The target is an SRPBCC family protein from Actinomycetota.

Target sequence: MAVQRIDVRVRSTAAPAAVYALVRSGPSWPVWSPISSFELESEGEQGQESLGAIRVFRTKQPIGSVVSRERVVELVPDRRLGYTLLSGLPIRDYRATIDLAPTAAGTEIHWYSSFRPRFPGTGWLYRLVLGAFIRRCALGLAEHANQR

Starting binder sequence: SKEEAEENIISLIQMALLKTQWLFEDAEKAGGSDELYKEATEKSTALNAPVKVLIKAIIKKAEEEEEEEN

Co-folded model of the target and the binder:
């Protein structure tokens, strides 16, 4: 089945370190994104949300909740967080990266991912839904970071 | 209200995602033949055609709000 790609870019007036601190803090995600709650399922190699951590995000919906289990697979301080999806959606090989590039006015947030659909003919549907969700997350992150 | 309209749109999208998942899970439980998957694909495509329009409208609105802030 064909690879689906999501690519979102937004800008914040906050410095990369401030944006990175928010992305690294799972408990903050409900404050700036549509996500309703966070739980740390498994600590990373250096404790808490370090490399290898499994982060659980719940998003309350009109018909039940979506529960996403994600593993942190890449950390470059103030510049990058990469993660994979372990469960939560009928998709395969989901890999996402949040890159933070310094700009003259703050930070460019580049949030991009790729995946394959589990079921034939559904890739376009999940790409549109996840793309909209990621865009809302990126905008919320940028706006929240601007206020700090 | 505008908030109620947005929740209704999200609910319609969520129902379409659930029905899509059910169609394919049912095909898997029935044996997972190519014909069963073809039928599930055709039904899900028809079901989700209006949802595609709704999702694109949500994306366009978000882009317009971003442009107005600048």
């Amino acid at each position: 089945m064909a690879v689906q790609r999501i690519d979102v870019r937004v800008r914040s007036t906050a410095a990369p370190a401030a944006v990175y601190a928010l992305v690294r803090s799972g408990p903050s995600w409900p404050v700036w994104s549509p996500i309703s709650s966070f739980e740390l399922e498994s600590e990373g190699e250096q404790g808490q949300e370090s490399l290898g951590a499994i982060r659980v995000f719940r998003t309350k919906q009109p018909i039940g909740s979506v529960v996403s289990r994600e593993r942190v697979v890449e950390l470059v301080p103030d510049r990058r967080l990469g993660y994979t999806l372990l469960s939560g959606l009928p998709i395969r090989d989901y890999r996402a990266t949040i890159d933070l590039a310094p700009t003259a006015a703050g930070t460019e947030i580049h949030w991009y991912s790729s995946f394959r659909p589990r079921f034939p003919g559904t890739g376009w549907l999940y790409r549109l839904v996840l793309g909209a969700f990621i865009r809302r997350c990126a905008l919320g992150l940028a706006e929240h970071a601007n206020q700090r | 209200s505008k908030e109620e309209a947005e929740e209704n749109i999200i609910s319609l999208i969520q129902m379409a995602l659930l029905k899509t998942q059910w169609l394919f899970e049912d095909a898997e439980k029935a044996g997972g033949s190519d014909e069963l998957y073809k039928e599930a694909t055709e039904k899900s495509t028809a079901l989700n055609a209006p949802v595609k329009v709704l999702i694109k409208a949500i994306i366009k609105k978000a882009e317009e709000e971003e442009e107005e802030e600048n």

All structures and binding outcomes described here are computed predictions, not measurements.

## Step 1: I55Y/E66I

With I55Y/E66I in the binder's second helix, predicted affinity decreases. In the starting design, I55 rests against target L128, while E66 forms a salt bridge with target R135 and touches L139. Tyrosine needs more room and isoleucine cannot pair with arginine, but the variant has no reliable modelled placement to show whether either matters. The starting design remains the reference.

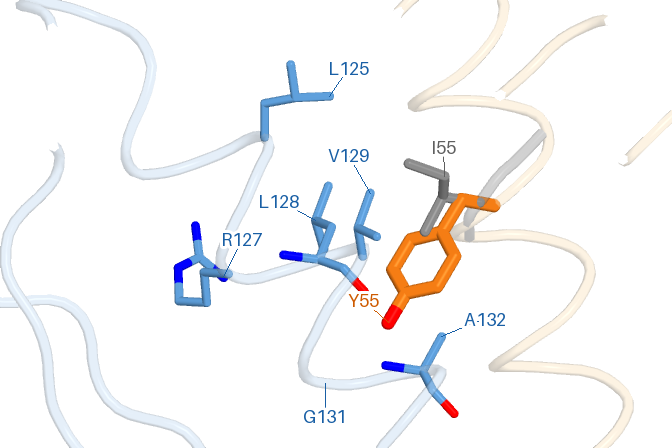
I55Y is overlaid on the earlier pose near target L128 and A132, with the old side chain gray, the new one orange and target residues blue. In every panel, a dashed line is a polar contact in that particular model; the text counts only contacts that most of the models share.

## Step 2: T20I/T41N

Predicted affinity increases with T20I/T41N. Position 20, in the first helix, trades a contact with target L125 for one with T122, and N41, in the second, meets target P120, which threonine only grazed. The binder also repositions: I13 gains target L125, L128 and V129, while L17 loses V129, I55 loses L128 and E28 loses its salt bridge to R118. The benefit may come from this new fit to the target's hydrophobic helix. Both mutations enter the reference.

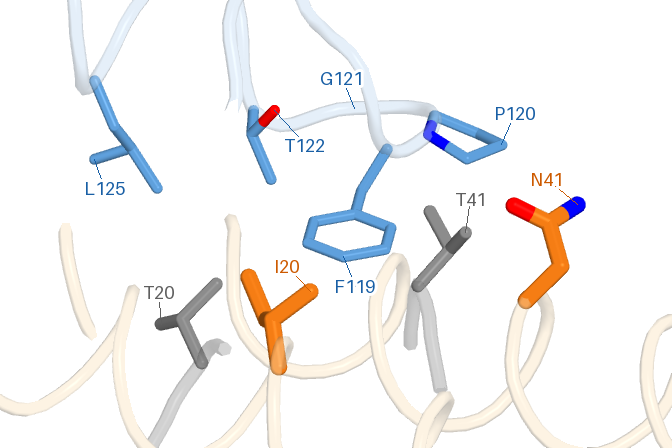
T20I and T41N are shown with target P120, T122 and L125.

## Step 3: E6T/E7D/I13L

The mutations E6T/E7D/I13L decrease predicted affinity and are discarded. In the reference, E6 pairs with target R136, E7 lies at the edge of that arginine's reach, and I13 contacts target L125, L128 and V129. The variant shortens both polar side chains, removes a charge and reshapes a hydrophobic contact. Its binding mode is uncertain, so the cause stays open.

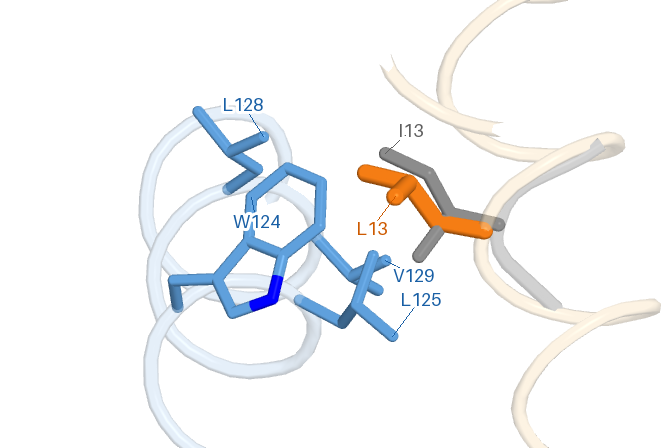
I13L is overlaid on the earlier pose beside target L125, L128 and V129.

## Step 4: L17M/F24R/I55F

For L17M/F24R/I55F, predicted affinity decreases sharply, and the reference stands. Binder L17 normally nestles among target T122, L125 and Y126, F24 lies against target F119 and P120, and I55 only brushes target W124. Placing a charged arginine against the nonpolar F119 and P120 is a plausible liability, although no dependable model of the complex emerges to test this.

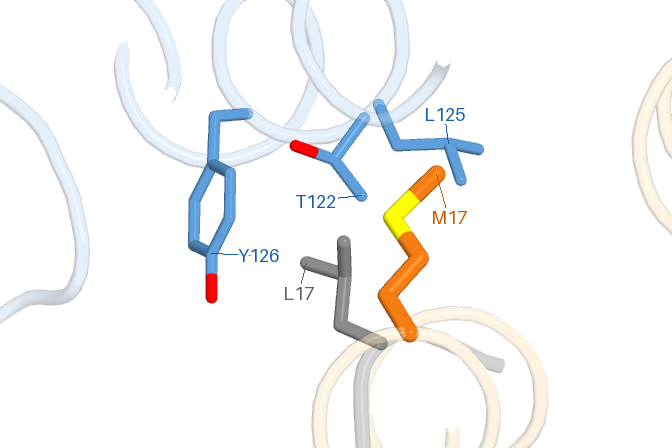
L17M is overlaid on the earlier pose among target T122, L125 and Y126.

## Step 5: I20E/N41F/K52E

I20E/N41F/K52E also causes a large decrease in predicted affinity and is dropped. The original residues contact target T122, P120 and W124, respectively. Glutamate at position 20 may be costly to shield from water, phenylalanine may crowd the proline, and K52E reverses a charge beside the tryptophan ring. These remain conjectures because the variant cannot be placed with confidence.

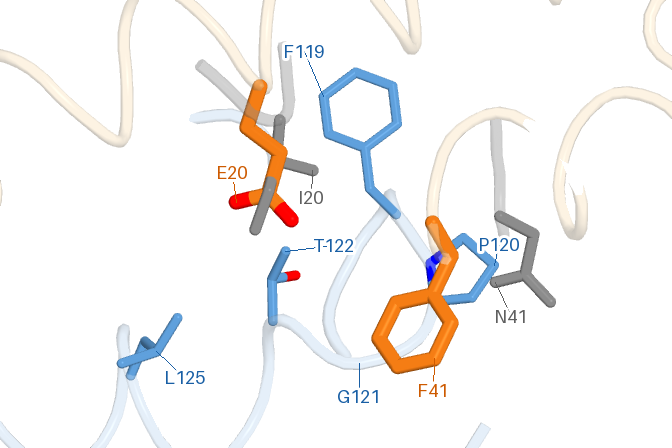
I20E and N41F are overlaid on the earlier pose near target P120 and T122.

## Step 6: E7M/L17A/I20L

Predicted affinity decreases steeply with E7M/L17A/I20L, leaving the reference unchanged. Alanine is too short to fill the space L17 occupies among target T122, L125 and Y126, and I20L moves a branch point next to the same threonine. E7M removes a charge near target R136. Lost hydrophobic packing is a reasonable explanation, though the new contacts are unresolved.

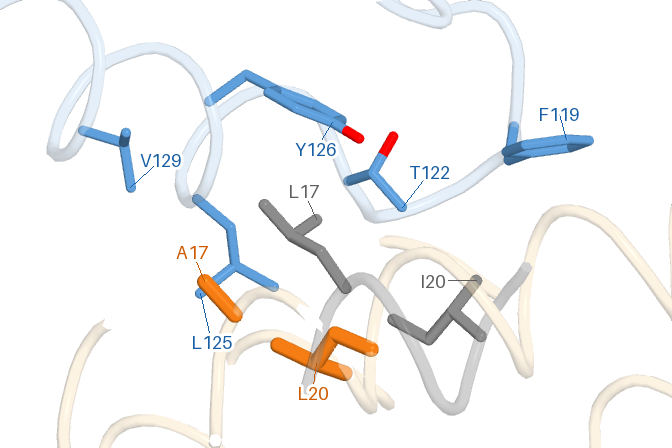
L17A and I20L are overlaid on the earlier pose with target T122, L125 and Y126.

## Step 7: I10V/N48D

The pair I10V/N48D decreases predicted affinity markedly and is not kept. Binder I10 contacts target V129 and A132, while N48 both lies against target W124 and hydrogen-bonds to it. Valine offers less hydrophobic surface, and aspartate replaces a neutral amide with a charged group that cannot donate a hydrogen bond. Either could explain why no convincing complex is modelled.

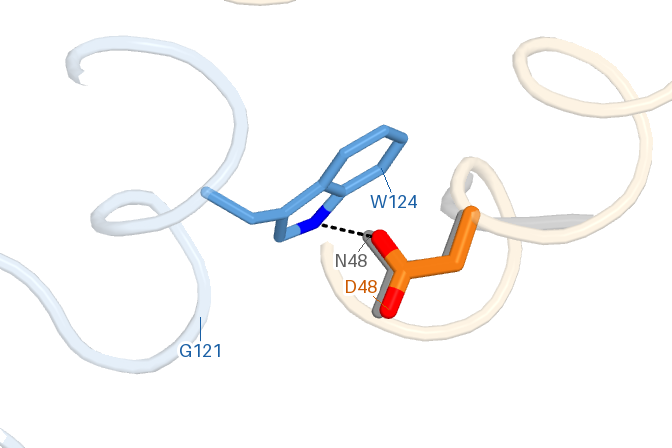
N48D is shown beside target G121 and W124.

## Step 8: E6L/L17V/I20M

With E6L/L17V/I20M, predicted affinity again decreases greatly, so the reference holds. Leucine cannot reproduce the E6 salt bridge to target R136, valine shortens the side chain facing target L125 and Y126, and methionine puts a flexible chain beside T122. The variant's placement is unreliable. As in step 6, positions 17 and 20 change together, which suggests a sensitive region without singling out either residue.

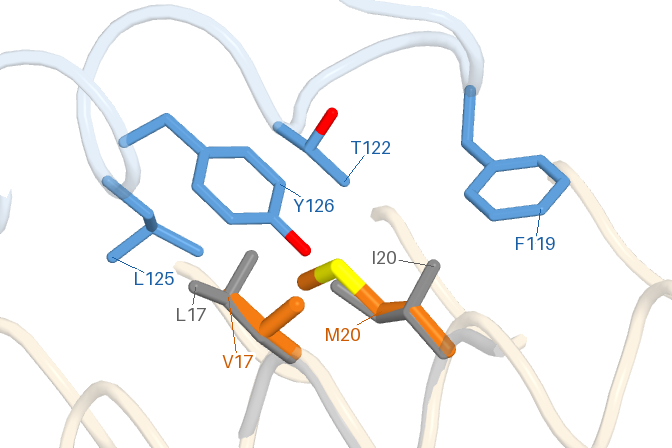
L17V and I20M are overlaid on the earlier pose near target T122, L125 and Y126.

## Step 9: Q21N/L23W/F24Y

Q21N/L23W/F24Y increases predicted affinity substantially and becomes the reference. Where Q21 leaned on target F119, the shorter N21 makes light contact with P90, F119 and Y126. Y24 keeps an aromatic ring against target F119 but loses P120, and binder L17 loses target T122. Position 23 has no persistent contact with the target before or after. These contacts do not explain so large a gain.

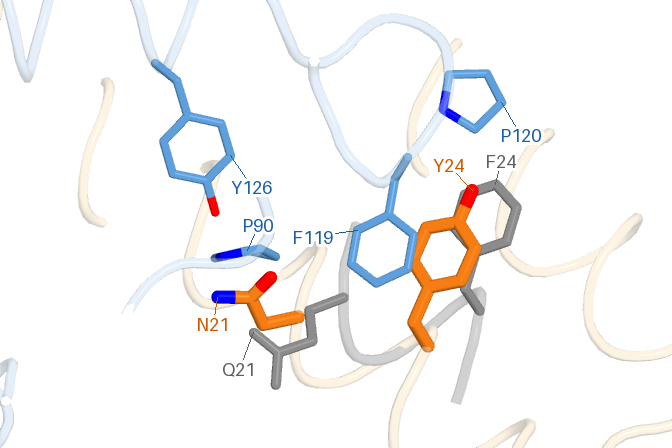
F24Y and Q21N are shown with target P90, F119, P120 and Y126.

## Step 10: I13A/Q14M/L18K

Predicted affinity increases with I13A/Q14M/L18K, and all three are carried forward. A13 only skims target L125 and V129, and K18 has a lighter contact with target I63 than leucine had. M14 replaces a hydrogen bond to target Q61 with packing against Q61 and V129. Meanwhile, binder L17 and Y24 regain target T122 and P120, although N41 loses P120. Less bulk at position 13 may let the helix settle differently, but no mutation is isolated.

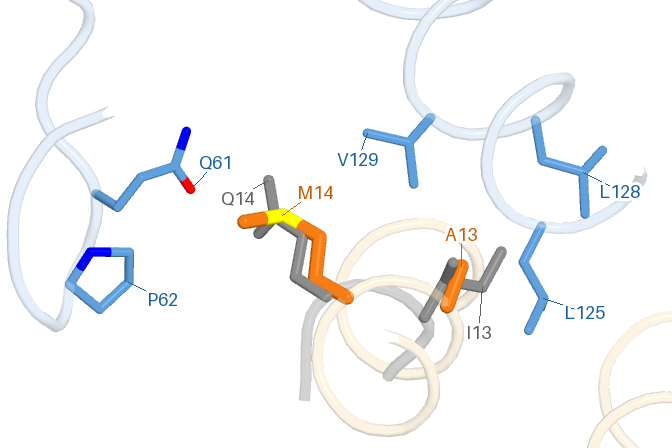
Q14M and I13A are shown near target Q61, L125 and V129.

## Step 11: M14Q/V53A

Introducing M14Q/V53A decreases predicted affinity, and the reference is retained. Q14 still touches target V129 but loses Q61. Binder I10 also loses target V129, and E25 and E28 both lose target F119. Position 53 makes no lasting target contact in either form. Looser contact along the first helix may account for the decrease, though it cannot be assigned to glutamine alone.

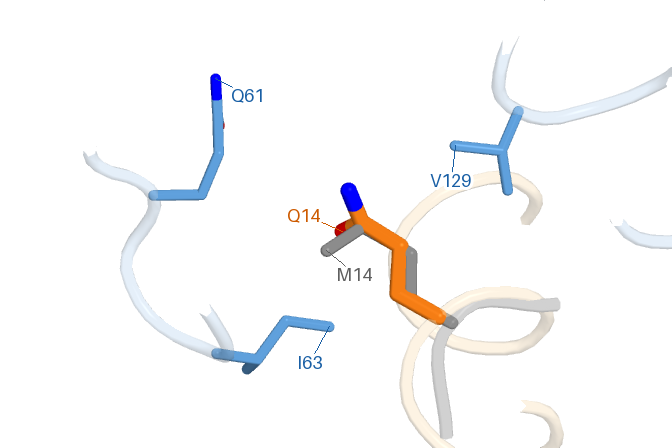
M14Q is shown with target Q61, I63 and V129.

## Step 12: I10L/N21I

I10L/N21I leaves predicted affinity essentially unchanged and is not adopted. Leucine preserves the contacts of position 10 with target V129 and A132. In the reference, N21 now touches target F119 and hydrogen-bonds to Y126, whereas I21 makes nonpolar contact with P90, F119 and Y126. Binder M14 loses target Q61. The added packing may roughly offset what is lost.

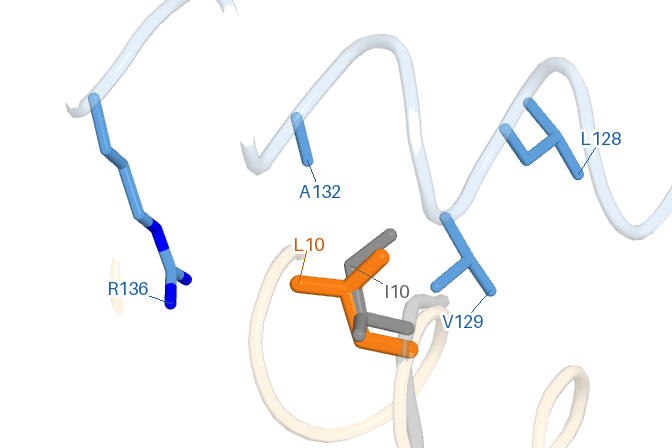
I10L is shown beside target V129 and A132.

## Step 13: I10L/M14Q/P50K

With I10L/M14Q/P50K, predicted affinity increases, giving a new reference. L10 keeps target V129 and A132, and this time Q14 hydrogen-bonds to target Q61 while contacting P62 and V129. Position 50 stays clear of the target, yet binder S44 gains a hydrogen bond to the backbone of target P120. Replacing a proline may make the second helix more regular and so help indirectly. M14Q also appears in step 11, showing that one mutation can accompany opposite outcomes.

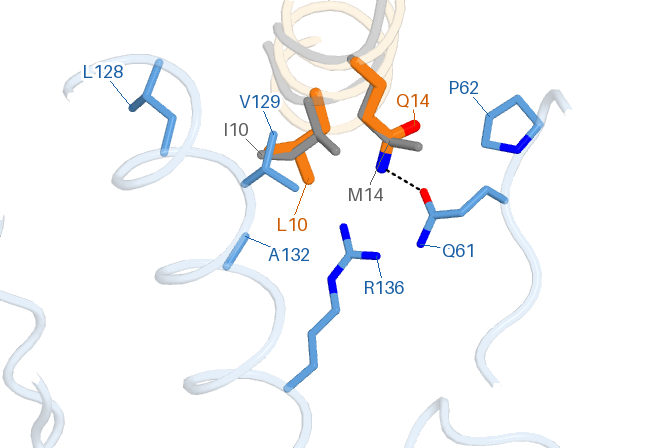
M14Q and I10L are shown with target Q61, P62, V129 and A132.

## Step 14: S11I/V53A/E68A

Predicted affinity stays about level with S11I/V53A/E68A, and the reference is kept. None of these positions engages the target consistently, before or after mutation, which probably explains their tolerance. Binder Q14 picks up a contact with target I63, to no evident benefit.

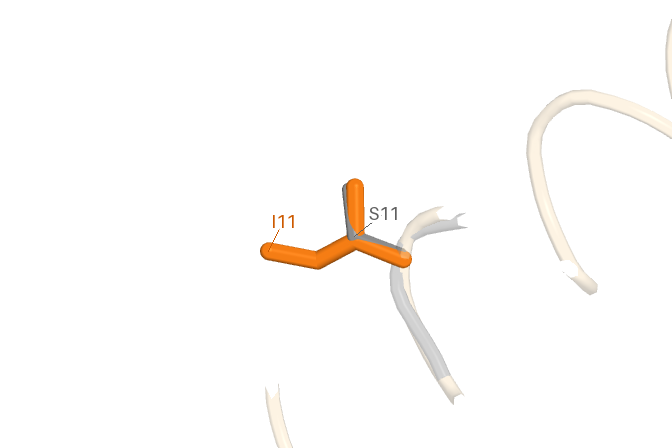
S11I is shown with no target residue close enough to be drawn.

## Step 15: E7Q/A16K

E7Q/A16K brings a large decrease in predicted affinity and is set aside. Neutral Q7 loses the salt bridge that E7 now makes with target R136, and K16 loses alanine's slight contact with target L125. Farther away, binder E25 loses target F119 and N48 loses its hydrogen bond to target W124. A long, charged residue may fit poorly at position 16 and disturb the wider interface, although the two mutations are not separated here.

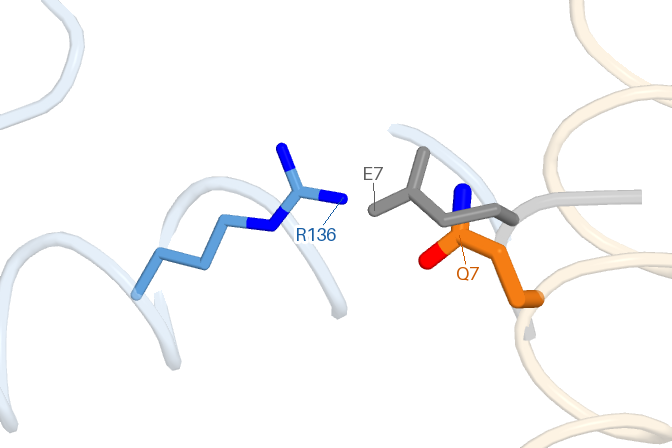
E7Q is shown beside target R136.

## Step 16: E6Q/L10I/Y24F

For E6Q/L10I/Y24F, predicted affinity is practically the same, so the reference stays. E6 is by now only marginally in contact with target A132 and R136, and Q6 still brushes A132. I10 holds target V129 and A132 and adds L128. F24 meets target F119 and P120 just as tyrosine does, suggesting that the ring matters more than its hydroxyl.

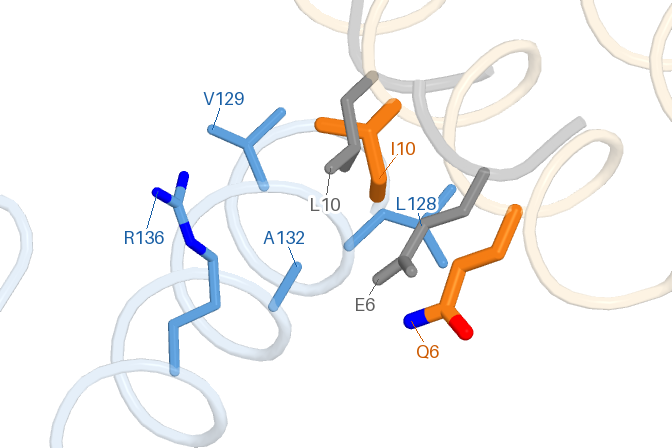
L10I and E6Q are shown with target L128, V129, A132 and R136.

## Step 17: A16G/E28L/K52R

Predicted affinity decreases strongly with A16G/E28L/K52R, and the variant is rejected. L28 loses both the salt bridge E28 makes with target R118 and its contact with F119. G16 no longer reaches target L125, while R52 keeps the contact with target W124. The binder moves: L17 trades target T122 for V129, Y24 trades P120 for R118, and I20 gains F119 as E25 loses it. The missing charge pair and glycine's tendency to weaken helices could both contribute.

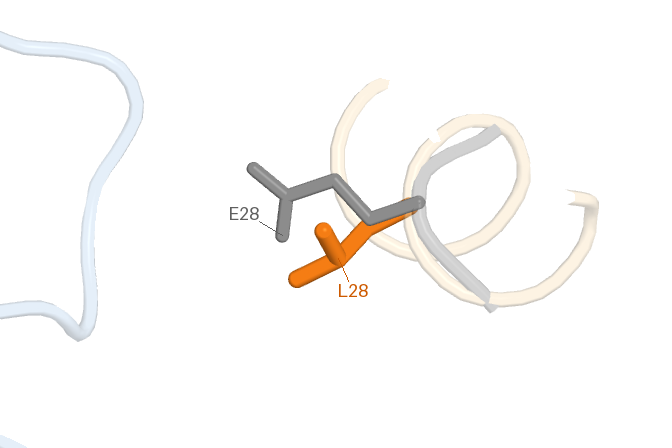
E28L is shown with the old binder overlaid on the new pose and no target residue close enough to be drawn.

## Step 18: E6L/E7Q/L17I

E6L/E7Q/L17I produces no appreciable change in predicted affinity and is not carried forward. Positions 6 and 7 both disengage, removing the salt bridge to target R136. I17 keeps target L125 and Y126 and exchanges T122 for V129. The salt bridge thus appears dispensable here, which makes A16K the likelier cause of the decrease in step 15.

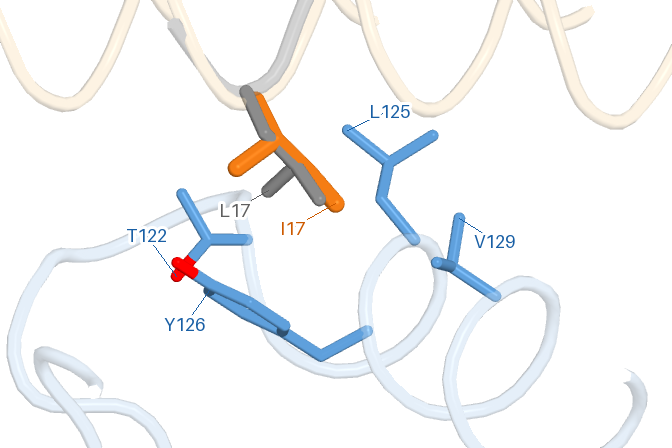
L17I is shown among target T122, L125, Y126 and V129.

## The final design and the target's preferences

The best design is the reference from step 13. It carries I10L/I13A/L18K/T20I/Q21N/L23W/F24Y/T41N/P50K, its interface is modelled with confidence, and its predicted affinity is far above that of the starting design.

Final binder sequence: SKEEAEENILSLAQMALKKINWWYEDAEKAGGSDELYKEANEKSTALNAKVKVLIKAIIKKAEEEEEEEN

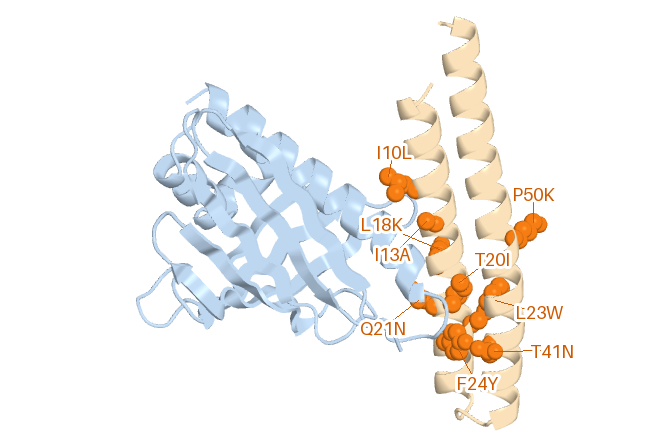
The final complex is shown with the target pale blue, the binder pale orange and side chains that differ from the start as orange spheres.

The predictions favor a first helix that lays hydrophobic side chains along the target's surface from F119 to A132. Leucine or isoleucine suits position 10, against target V129 and A132, and position 17, against L125 and Y126. Isoleucine at 20 meets target T122, and phenylalanine or tyrosine at 24 covers F119 and P120.

Polar residues complete the favored interface. Binder Q14 hydrogen-bonds to target Q61 and N21 to Y126, although methionine and isoleucine, respectively, are also accommodated. E28 pairs with target R118, while the pairing of E7 with target R136 seems optional. On the second helix, S44 and N48 hydrogen-bond to the target backbone at P120 and G121, and N48, V51, K52 and I55 surround target W124.

The predictions weigh against shrinking position 17, placing a charge at 20, 24 or 48, replacing A16 with lysine or glycine, and making E28 hydrophobic. Each of these cautions comes from combined mutations, so they are best read together: preserve the hydrophobic fit, the polar contacts around it and the helices that hold both in place.